The starting design is a 66-residue helical minibinder, modelled against an arginine-rich face of an ErfK/YbiS/YcfS/YnhG family protein from Hyphomicrobiales.

Target: MLPAAPIQRRRSSAKLVVRALNAASQRGYLVFGPFRVPCALGRGGVKALKREGDMATPRGRFRLRGVVYNSDRGTRPRTALMLRRLRRTDGWCDTPSDRNYNRFVSLPYPKSAERLWREDAVYDIIIVLGYNDVPRIRNRGSAIFIHLARPGFLPTEGCVALRGGDLLRVLQAATRRSEIIIEI

Starting design: MSLEEILKKMTKEQLDEFAKNVGYKSALEALEDDPYTFLAFLGGGPEDEEELEKLKKIVKEIMEER

The predicted pose of the binder on its target:
């Protein structure tokens, strides 16, 4: 009988850890492999029990679900993650009462949804995080991504923002089982 | 249009083409690896675990035709 388990290489996943200085901090560091890189966090700080609209980055452990990239403005990033091209009609529903709360939707959409194809570059590369996605809880927050930082590392509305080079390094290191841990 | 309605209009070839575009060899491979993310990236995604299982069955039925 061949050795069935463990398959050591299945557990080779990039462990990503975001550490904030304190619960009110709008900046932190992302640690993965040999790298320690600055990140911007939500204007509302870091919360264990966030709500829709509180601008907070959620504390916890979340899967890196997949990647969306804007092929109109950049090349396909190298990654083992599931990867999709951004379409001009892509939206993300943030209406807590809607059936598609915290999901991709097609624009135009009859309820509130964030347009993902932005004129600025912040969503040129998005990593979708497994925050409040299955099961979903109404009003616990939506649209929590890793995306590109604005100049000056301006606070986000709850996402984790990285410099472009650092985001690409994350994508190259990630596996389909990778998680991000967000802690204080 | 719901993800169930979208899937029912798709052929096996369209599902596999989508799976290849998102980085898998086939839709069945994607479904085995991370069915939630695959379905969510296709459109809308399942609401809960019950719907996830229902949608997985629909995908499998489509892929096993022909």
């Amino acid at each position: 009988m061949l050795p069935a388990a463990p398959i050591q290489r299945r557990r080779s996943s990039a462990k990503l850890v975001v550490r904030a200085l304190n619960a009110a901090s709008q900046r932190g560091y992302l640690v993965f492999g040999p790298f320690r890189v600055p990140c911007a966090l939500g204007r509302g700080g870091v919360k264990a029990l966030k709500r829709e609209g509180d601008m907070a980055t959620p504390r916890g452990r979340f899967r890196l679900r997949g990647v969306v990239y804007n092929s109109d403005r950049g090349t396909r990033p190298r990654t083992a993650l599931m990867l999709r091209r951004l379409r001009r009609t892509d939206g993300w529903c943030d209406t807590p009462s809607d059936r598609n709360y915290n999901r991709f939707v097609s624009l135009p959409y009859p309820k509130s949804a964030e347009r993902l194809w932005r004129e600025d570059a912040v969503y040129d590369i998005i990593i979708v995080l497994g925050y409040n996605d299955v099961p979903r809880i109404r009003n616990r927050g939506s649209a929590i991504f890793i995306h590109l930082a604005r100049p000056g590392f301006l606070p986000t509305e709850g996402c984790v923002a990285l410099r472009g080079g650092d985001l690409l390094r994350v994508l190259q290191a990630a596996t389909r089982r990778s998680e991000i841990i967000i802690e204080i | 249009m719901s993800l169930e309605e979208i899937l029912k209009k798709m052929t096996k070839e369209q599902l596999d083409e989508f799976a290849k575009n998102v980085g898998y060899k086939s839709a069945l491979e994607a479904l085995e690896d991370d069915p939630y993310t695959f379905l969510a990236f296709l459109g809308g995604g399942p609401e809960d675990e019950e719907e996830l299982e229902k949608l997985k069955k629909i995908v499998k039925e489509i892929m096993e035709e022909r």

The binder's fourth helix lays Tyr36, Thr37 and Phe41 across target strands and loops, with Phe41 among Gly66, Val67, Met82, Arg84 and Phe104. Its second helix makes a main-chain hydrogen bond from Val22 to target Leu83. Around these, binder Asp33, Asp34, Glu47 and Glu51 pair with target arginines. Every structure here is a prediction, and each verdict on binding is computed from those models rather than measured.

We begin with p.Asn21Phe in the second helix, where the asparagine only grazes target Arg76 and Leu83. The variant is predicted to bind worse than the parent. It cannot be placed reliably, but a bulky apolar ring may be a poor match for this charged edge.

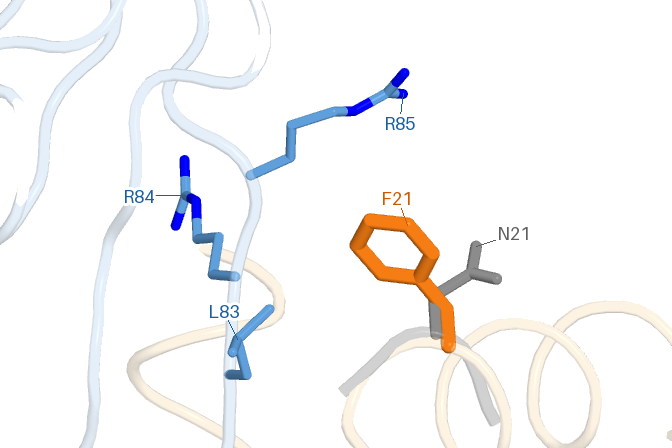
Binder p.Asn21Phe near target Leu83, Arg84 and Arg85, with the old side chain gray, the new one orange and target residues blue. Each close-up shows one of several predicted models, with close polar atoms joined by dashes; the text goes by what most predictions agree on, which may be fewer bonds.

The same p.Asn21Phe is next paired with p.Asp33Tyr, replacing a third-helix aspartate that has a salt bridge and a backbone hydrogen bond to target Arg177. The modelled interface deteriorates sharply. The pose is uncertain; losing the charge pair plausibly adds to the phenylalanine's cost, though the tyrosine is never tested alone.

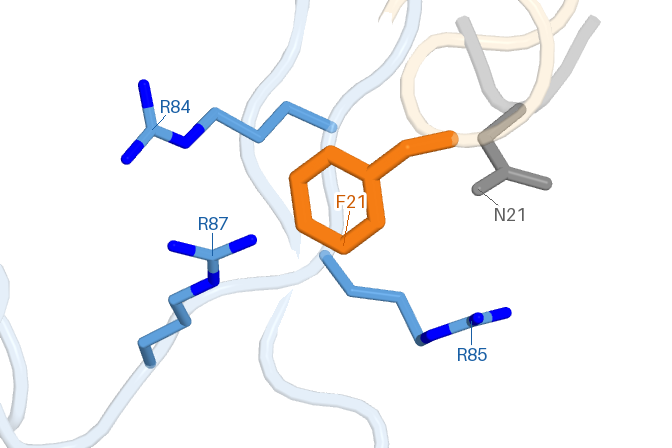
The p.Asn21Phe site of the double mutant, with target Arg84, Arg85 and Arg87.

With p.Asn21Asp, the amide that brushes target Arg76 and Leu83 becomes a carboxylate. Predicted binding is essentially unchanged, so the parent stays. The aspartate gains a salt bridge to target Arg85 and a backbone hydrogen bond to Arg76, but an exposed ion pair may do little more than repay the cost of shedding water.

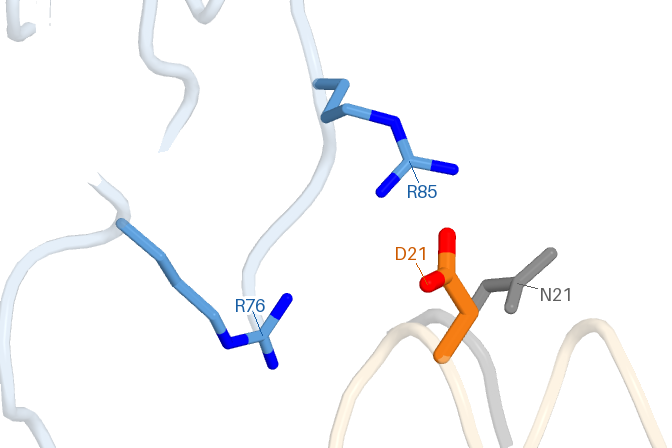
Binder p.Asn21Asp with target Arg76 and Arg85.

Two fourth-helix rings acquire hydroxyls in p.Phe38Tyr and p.Phe41Tyr. Phe38 just reaches target Met82, while Phe41 fills its largely apolar site and makes a backbone hydrogen bond to Arg84. The pair underperforms in silico, and its placement is unreliable. Burying a hydroxyl at 41 could be the trouble, but the two effects cannot be separated.

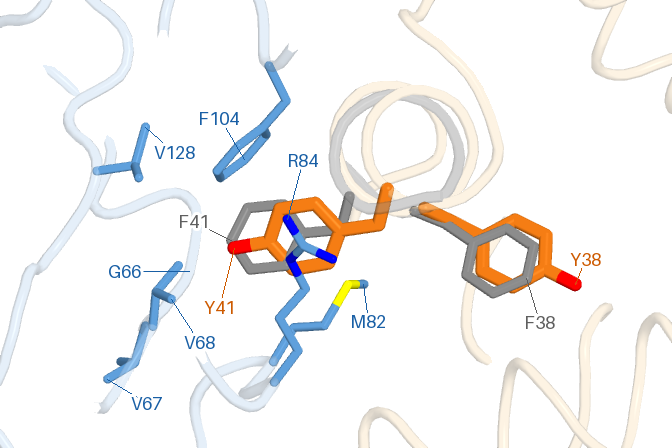
Binder p.Phe41Tyr and p.Phe38Tyr with target Gly66, Val67, Val68, Met82, Arg84, Phe104 and Val128.

The mutation p.Tyr36Trp enlarges a ring that rests against target Arg65, Arg103, Asp133 and Val134 and hydrogen-bonds to Arg103. The modelled interaction holds about level, and the tyrosine is kept. Tryptophan covers the same residues without the hydrogen bond, while the Phe41 contact with target Val67 and the Glu47 bridge to target Arg99 lapse. Aromatic coverage seems to matter more here than the hydroxyl.

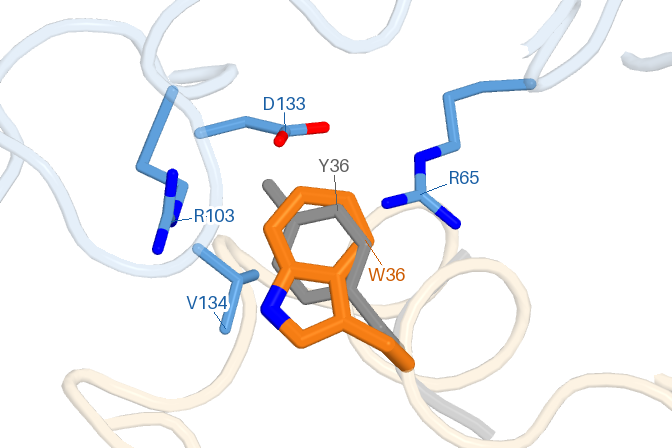
Binder p.Tyr36Trp with target Arg65, Arg103, Asp133 and Val134.

One turn along, p.Ala40Glu lengthens a side chain that scarcely reaches target Phe104. No real change in affinity is expected, and the parent stands. The glutamate lies against target Arg103 and Phe104, bonding to the latter's backbone, and binder Asp33 gains a bridge to target Arg63. However, binder Tyr36 loses its hold on Arg103 and Thr37 its hydrogen bond to target Arg65, so gains and losses may cancel.

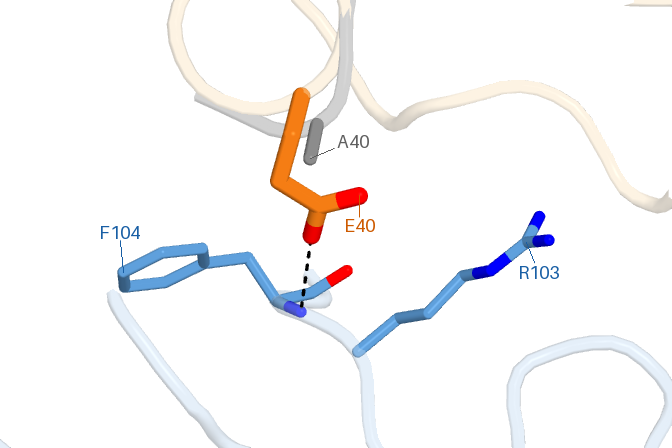
Binder p.Ala40Glu with target Arg103 and Phe104.

In p.Tyr36Gln, a flexible amide replaces the ring spanning target Arg65, Arg103, Asp133 and Val134. The modelled interaction gets weaker. There is no dependable pose to inspect, but since tryptophan is tolerated, the site probably wants a broad, flat face against its arginines.

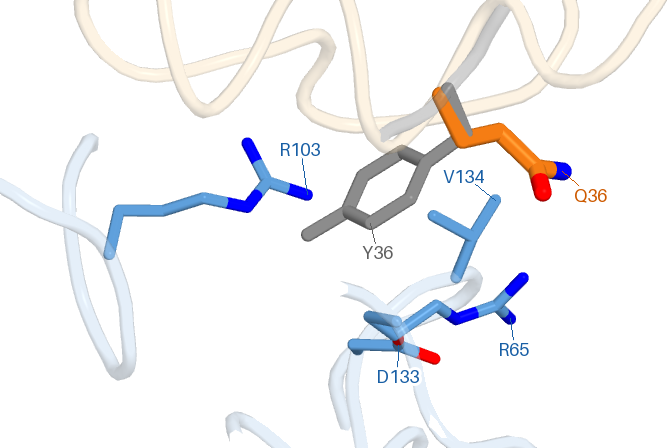
Binder p.Tyr36Gln with target Arg65, Arg103, Asp133 and Val134.

Then comes p.Ala40Val, branching the methyl group that skims target Phe104. This performs much like the parent in silico and is not retained. Valine touches target Arg103 and Phe104, and binder Tyr36 gains a hydrogen bond to the backbone of target Asp133, apparently too little to matter.

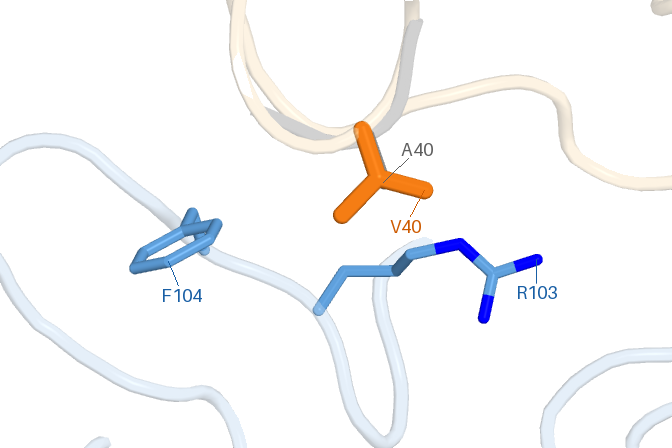
Binder p.Ala40Val with target Arg103 and Phe104.

The next variant combines p.Thr37Arg and p.Phe38Gln. Thr37 sits against target Arg65 and Met82, hydrogen-bonding to the former, and Phe38 lightly touches Met82. Together they are expected to reduce affinity greatly. The pose is doubtful, though a long cation beside Arg65 and the loss of an apolar neighbour for Met82 could both contribute.

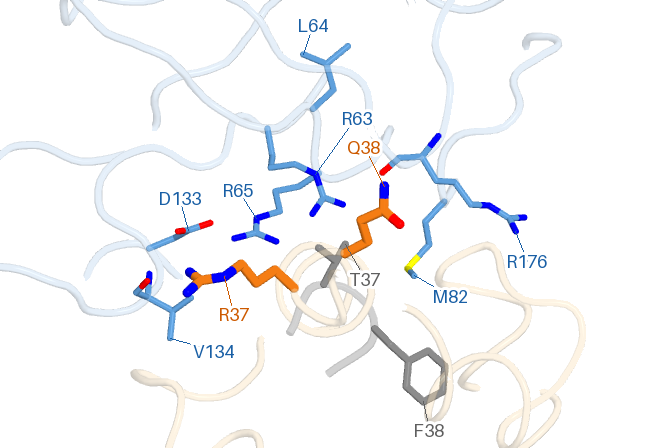
Binder p.Thr37Arg and p.Phe38Gln laid onto the parent's pose, with target residues including Arg63, Arg65, Met82 and Arg176.

In the loop after the fourth helix, p.Asp48Tyr replaces a residue with no persistent target contact. The variant is predicted to bind worse and cannot be positioned with confidence. Contacts do not explain this; the aspartate might support the loop's shape or the binder's general attraction to a basic surface.

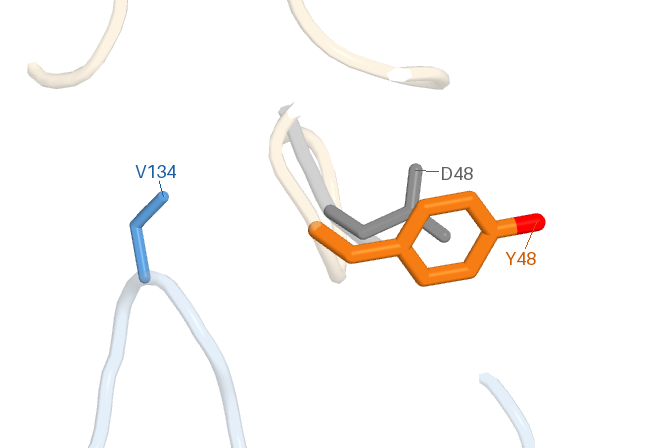
Binder p.Asp48Tyr with target Val134.

Next door, p.Glu47Lys reverses the charge of a residue that bridges to target Arg99 and leans on Arg136. The modelled interface is about as good as before, and the glutamate stays. Lysine only brushes target Arg103, Pro135 and Arg136, and binder Phe41 loses touch with target Val67. The original salt bridge appears dispensable.

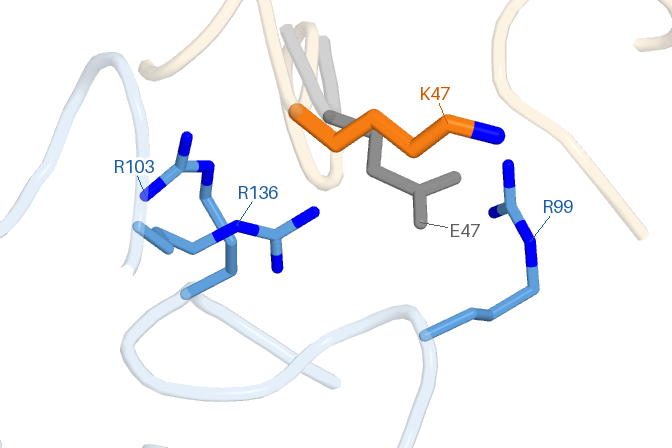
Binder p.Glu47Lys with target Arg99, Arg103 and Arg136.

Back in the second helix, p.Val22Ala trims a side chain lying against target Met82 and Leu83, at the main-chain hydrogen bond to Leu83. The modelled interface improves, and this becomes the parent. Alanine gives up the packing but keeps the bond, while binder Phe41 now reaches Leu83 and Tyr36 bonds to the backbone of target Asp133. Less bulk may let the binder settle more snugly.

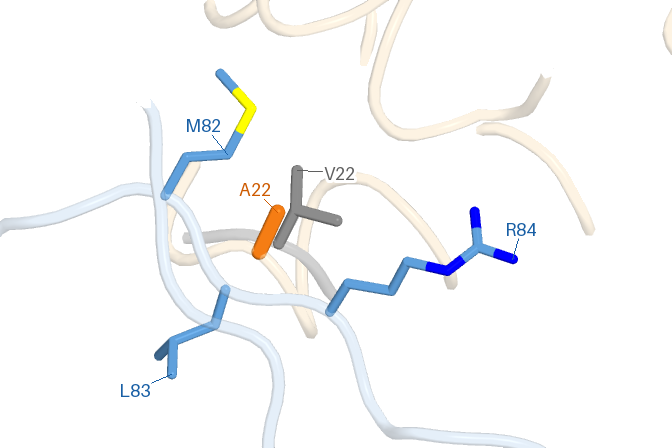
Binder p.Val22Ala with target Met82, Leu83 and Arg84.

From that parent, p.Ala22Leu enlarges the residue whose sole contact is the main-chain bond to target Leu83. It is predicted to bind far worse. Leucine touches target Met82 and Leu83, but the main-chain bond disappears, as do Phe41's contacts with both residues and Tyr36's bond to target Asp133. It seems to act as a wedge.

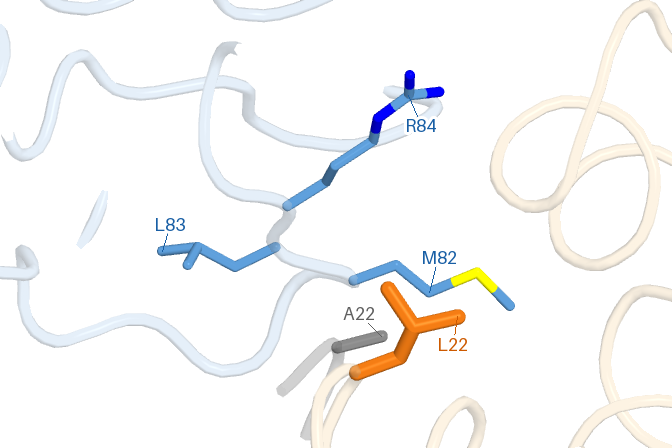
Binder p.Ala22Leu with target Met82, Leu83 and Arg84.

Keeping Ala22, p.Ala40Leu extends the alanine that sits just within reach of target Phe104. The modelled interaction gets stronger, and the leucine is carried forward. It contacts target Trp92 as well as Arg103 and Phe104. Binder Glu47 gains a backbone hydrogen bond to target Arg136, while Tyr36, Thr37 and Gly44 each lose a hydrogen bond. Apolar reach to Trp92, which neither valine nor glutamate achieved on the earlier parent, probably outweighs those losses.

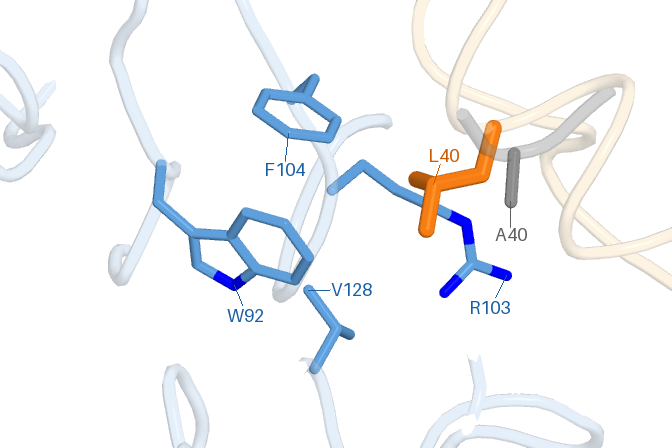
Binder p.Ala40Leu with target Trp92, Arg103, Phe104 and Val128.

Now p.Asn21Asp returns alongside p.Tyr24Arg. In this parent Asn21 makes a backbone hydrogen bond to target Arg76, and the loop residue Tyr24 rests on target Met82 and Arg176. The combination is expected to enhance affinity, and both mutations are kept. Asp21 adds the bridge to target Arg85, while Arg24 preserves the packing and bonds to the backbone of target Ala80, despite the like charge of Arg176 nearby. Binder Asp33 picks up Met82, and Gly23 loses its bond to Arg176. Asp21 was neutral on an earlier parent and Arg24 is never tested alone, so the credit belongs to the pair.

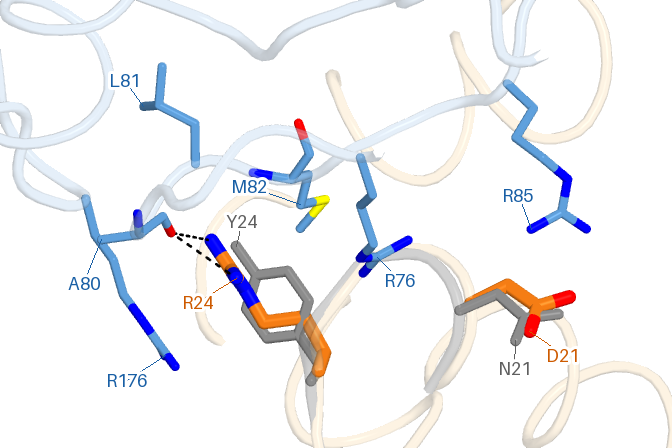
Binder p.Tyr24Arg and p.Asn21Asp with target Arg76, Ala80, Leu81, Met82, Arg85 and Arg176.

With p.Ala22Phe, a ring replaces the methyl group beside the main-chain bond to target Leu83. This variant underperforms the parent in silico. The bond survives and binder Asp33 gains a backbone hydrogen bond to target Arg63, so the contacts give no clear cause. The ring gains no packing, and the result fits a preference for a small residue, although the penalty does not simply track size.

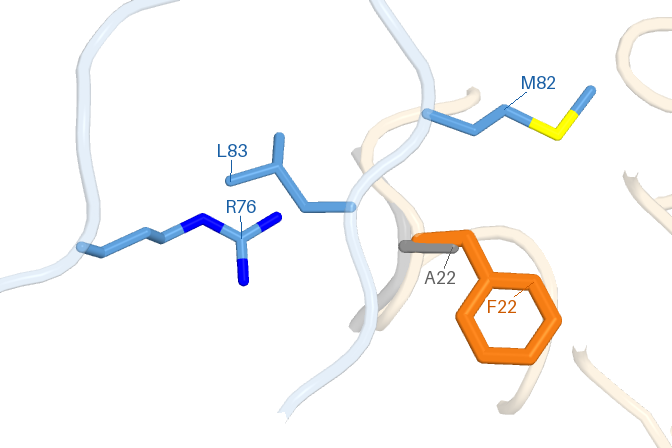
Binder p.Ala22Phe with target Arg76, Met82 and Leu83.

The mutation p.Glu47Ala shortens a residue that now lies along target Arg99, forms a salt bridge with it, and makes backbone hydrogen bonds to Arg103 and Arg136. Predicted affinity hardly moves, and the parent is retained. Only the bond to Arg136 remains, suggesting, as lysine did, that this side chain contributes little.

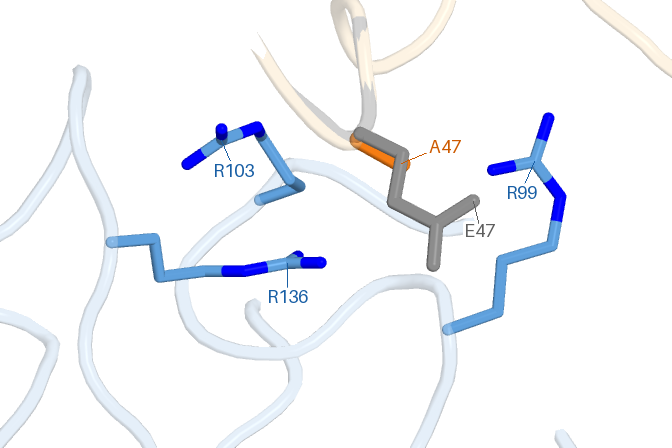
Binder p.Glu47Ala with target Arg99, Arg103 and Arg136.

The best design overall carries p.Asn21Asp, p.Val22Ala, p.Tyr24Arg and p.Ala40Leu. It is predicted to bind far better than the starting design, with a confidently modelled interface.

Final design: MSLEEILKKMTKEQLDEFAKDAGRKSALEALEDDPYTFLLFLGGGPEDEEELEKLKKIVKEIMEER

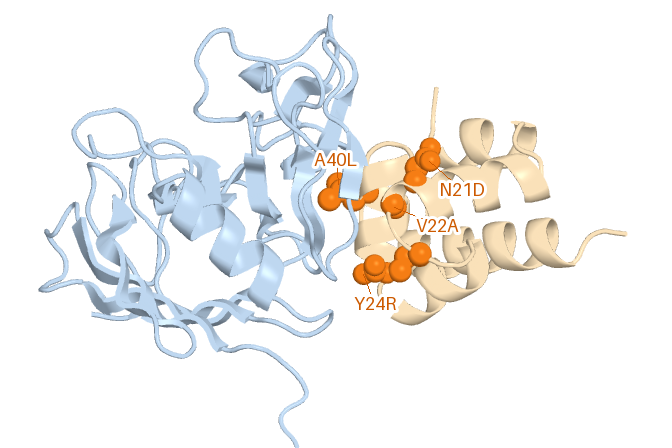
The final complex, with the target pale blue, the binder pale orange and the side chains that differ from the start as orange spheres.

For this target, the predictions favor an apolar centre on the binder's fourth helix: Phe41 in the site around target Val67, Met82 and Phe104, a leucine at 40 reaching target Trp92, and an aromatic ring at 36 against target Arg65 and Arg103. Binder position 22 does best as alanine, keeping its main-chain bond to target Leu83, and Asp21 and Arg24 are favored together. Acidic residues at 29, 33 and 34 complement the surrounding target arginines in the final model, although individual salt bridges can count for little, as position 47 shows.

The models argue against bulk at binder position 22, phenylalanine at 21, glutamine at 36 and tyrosine at 48. They also discourage tyrosines at 38 and 41, arginine at 37 with glutamine at 38, and tyrosine at 33 with phenylalanine at 21, though these are judged only as pairs.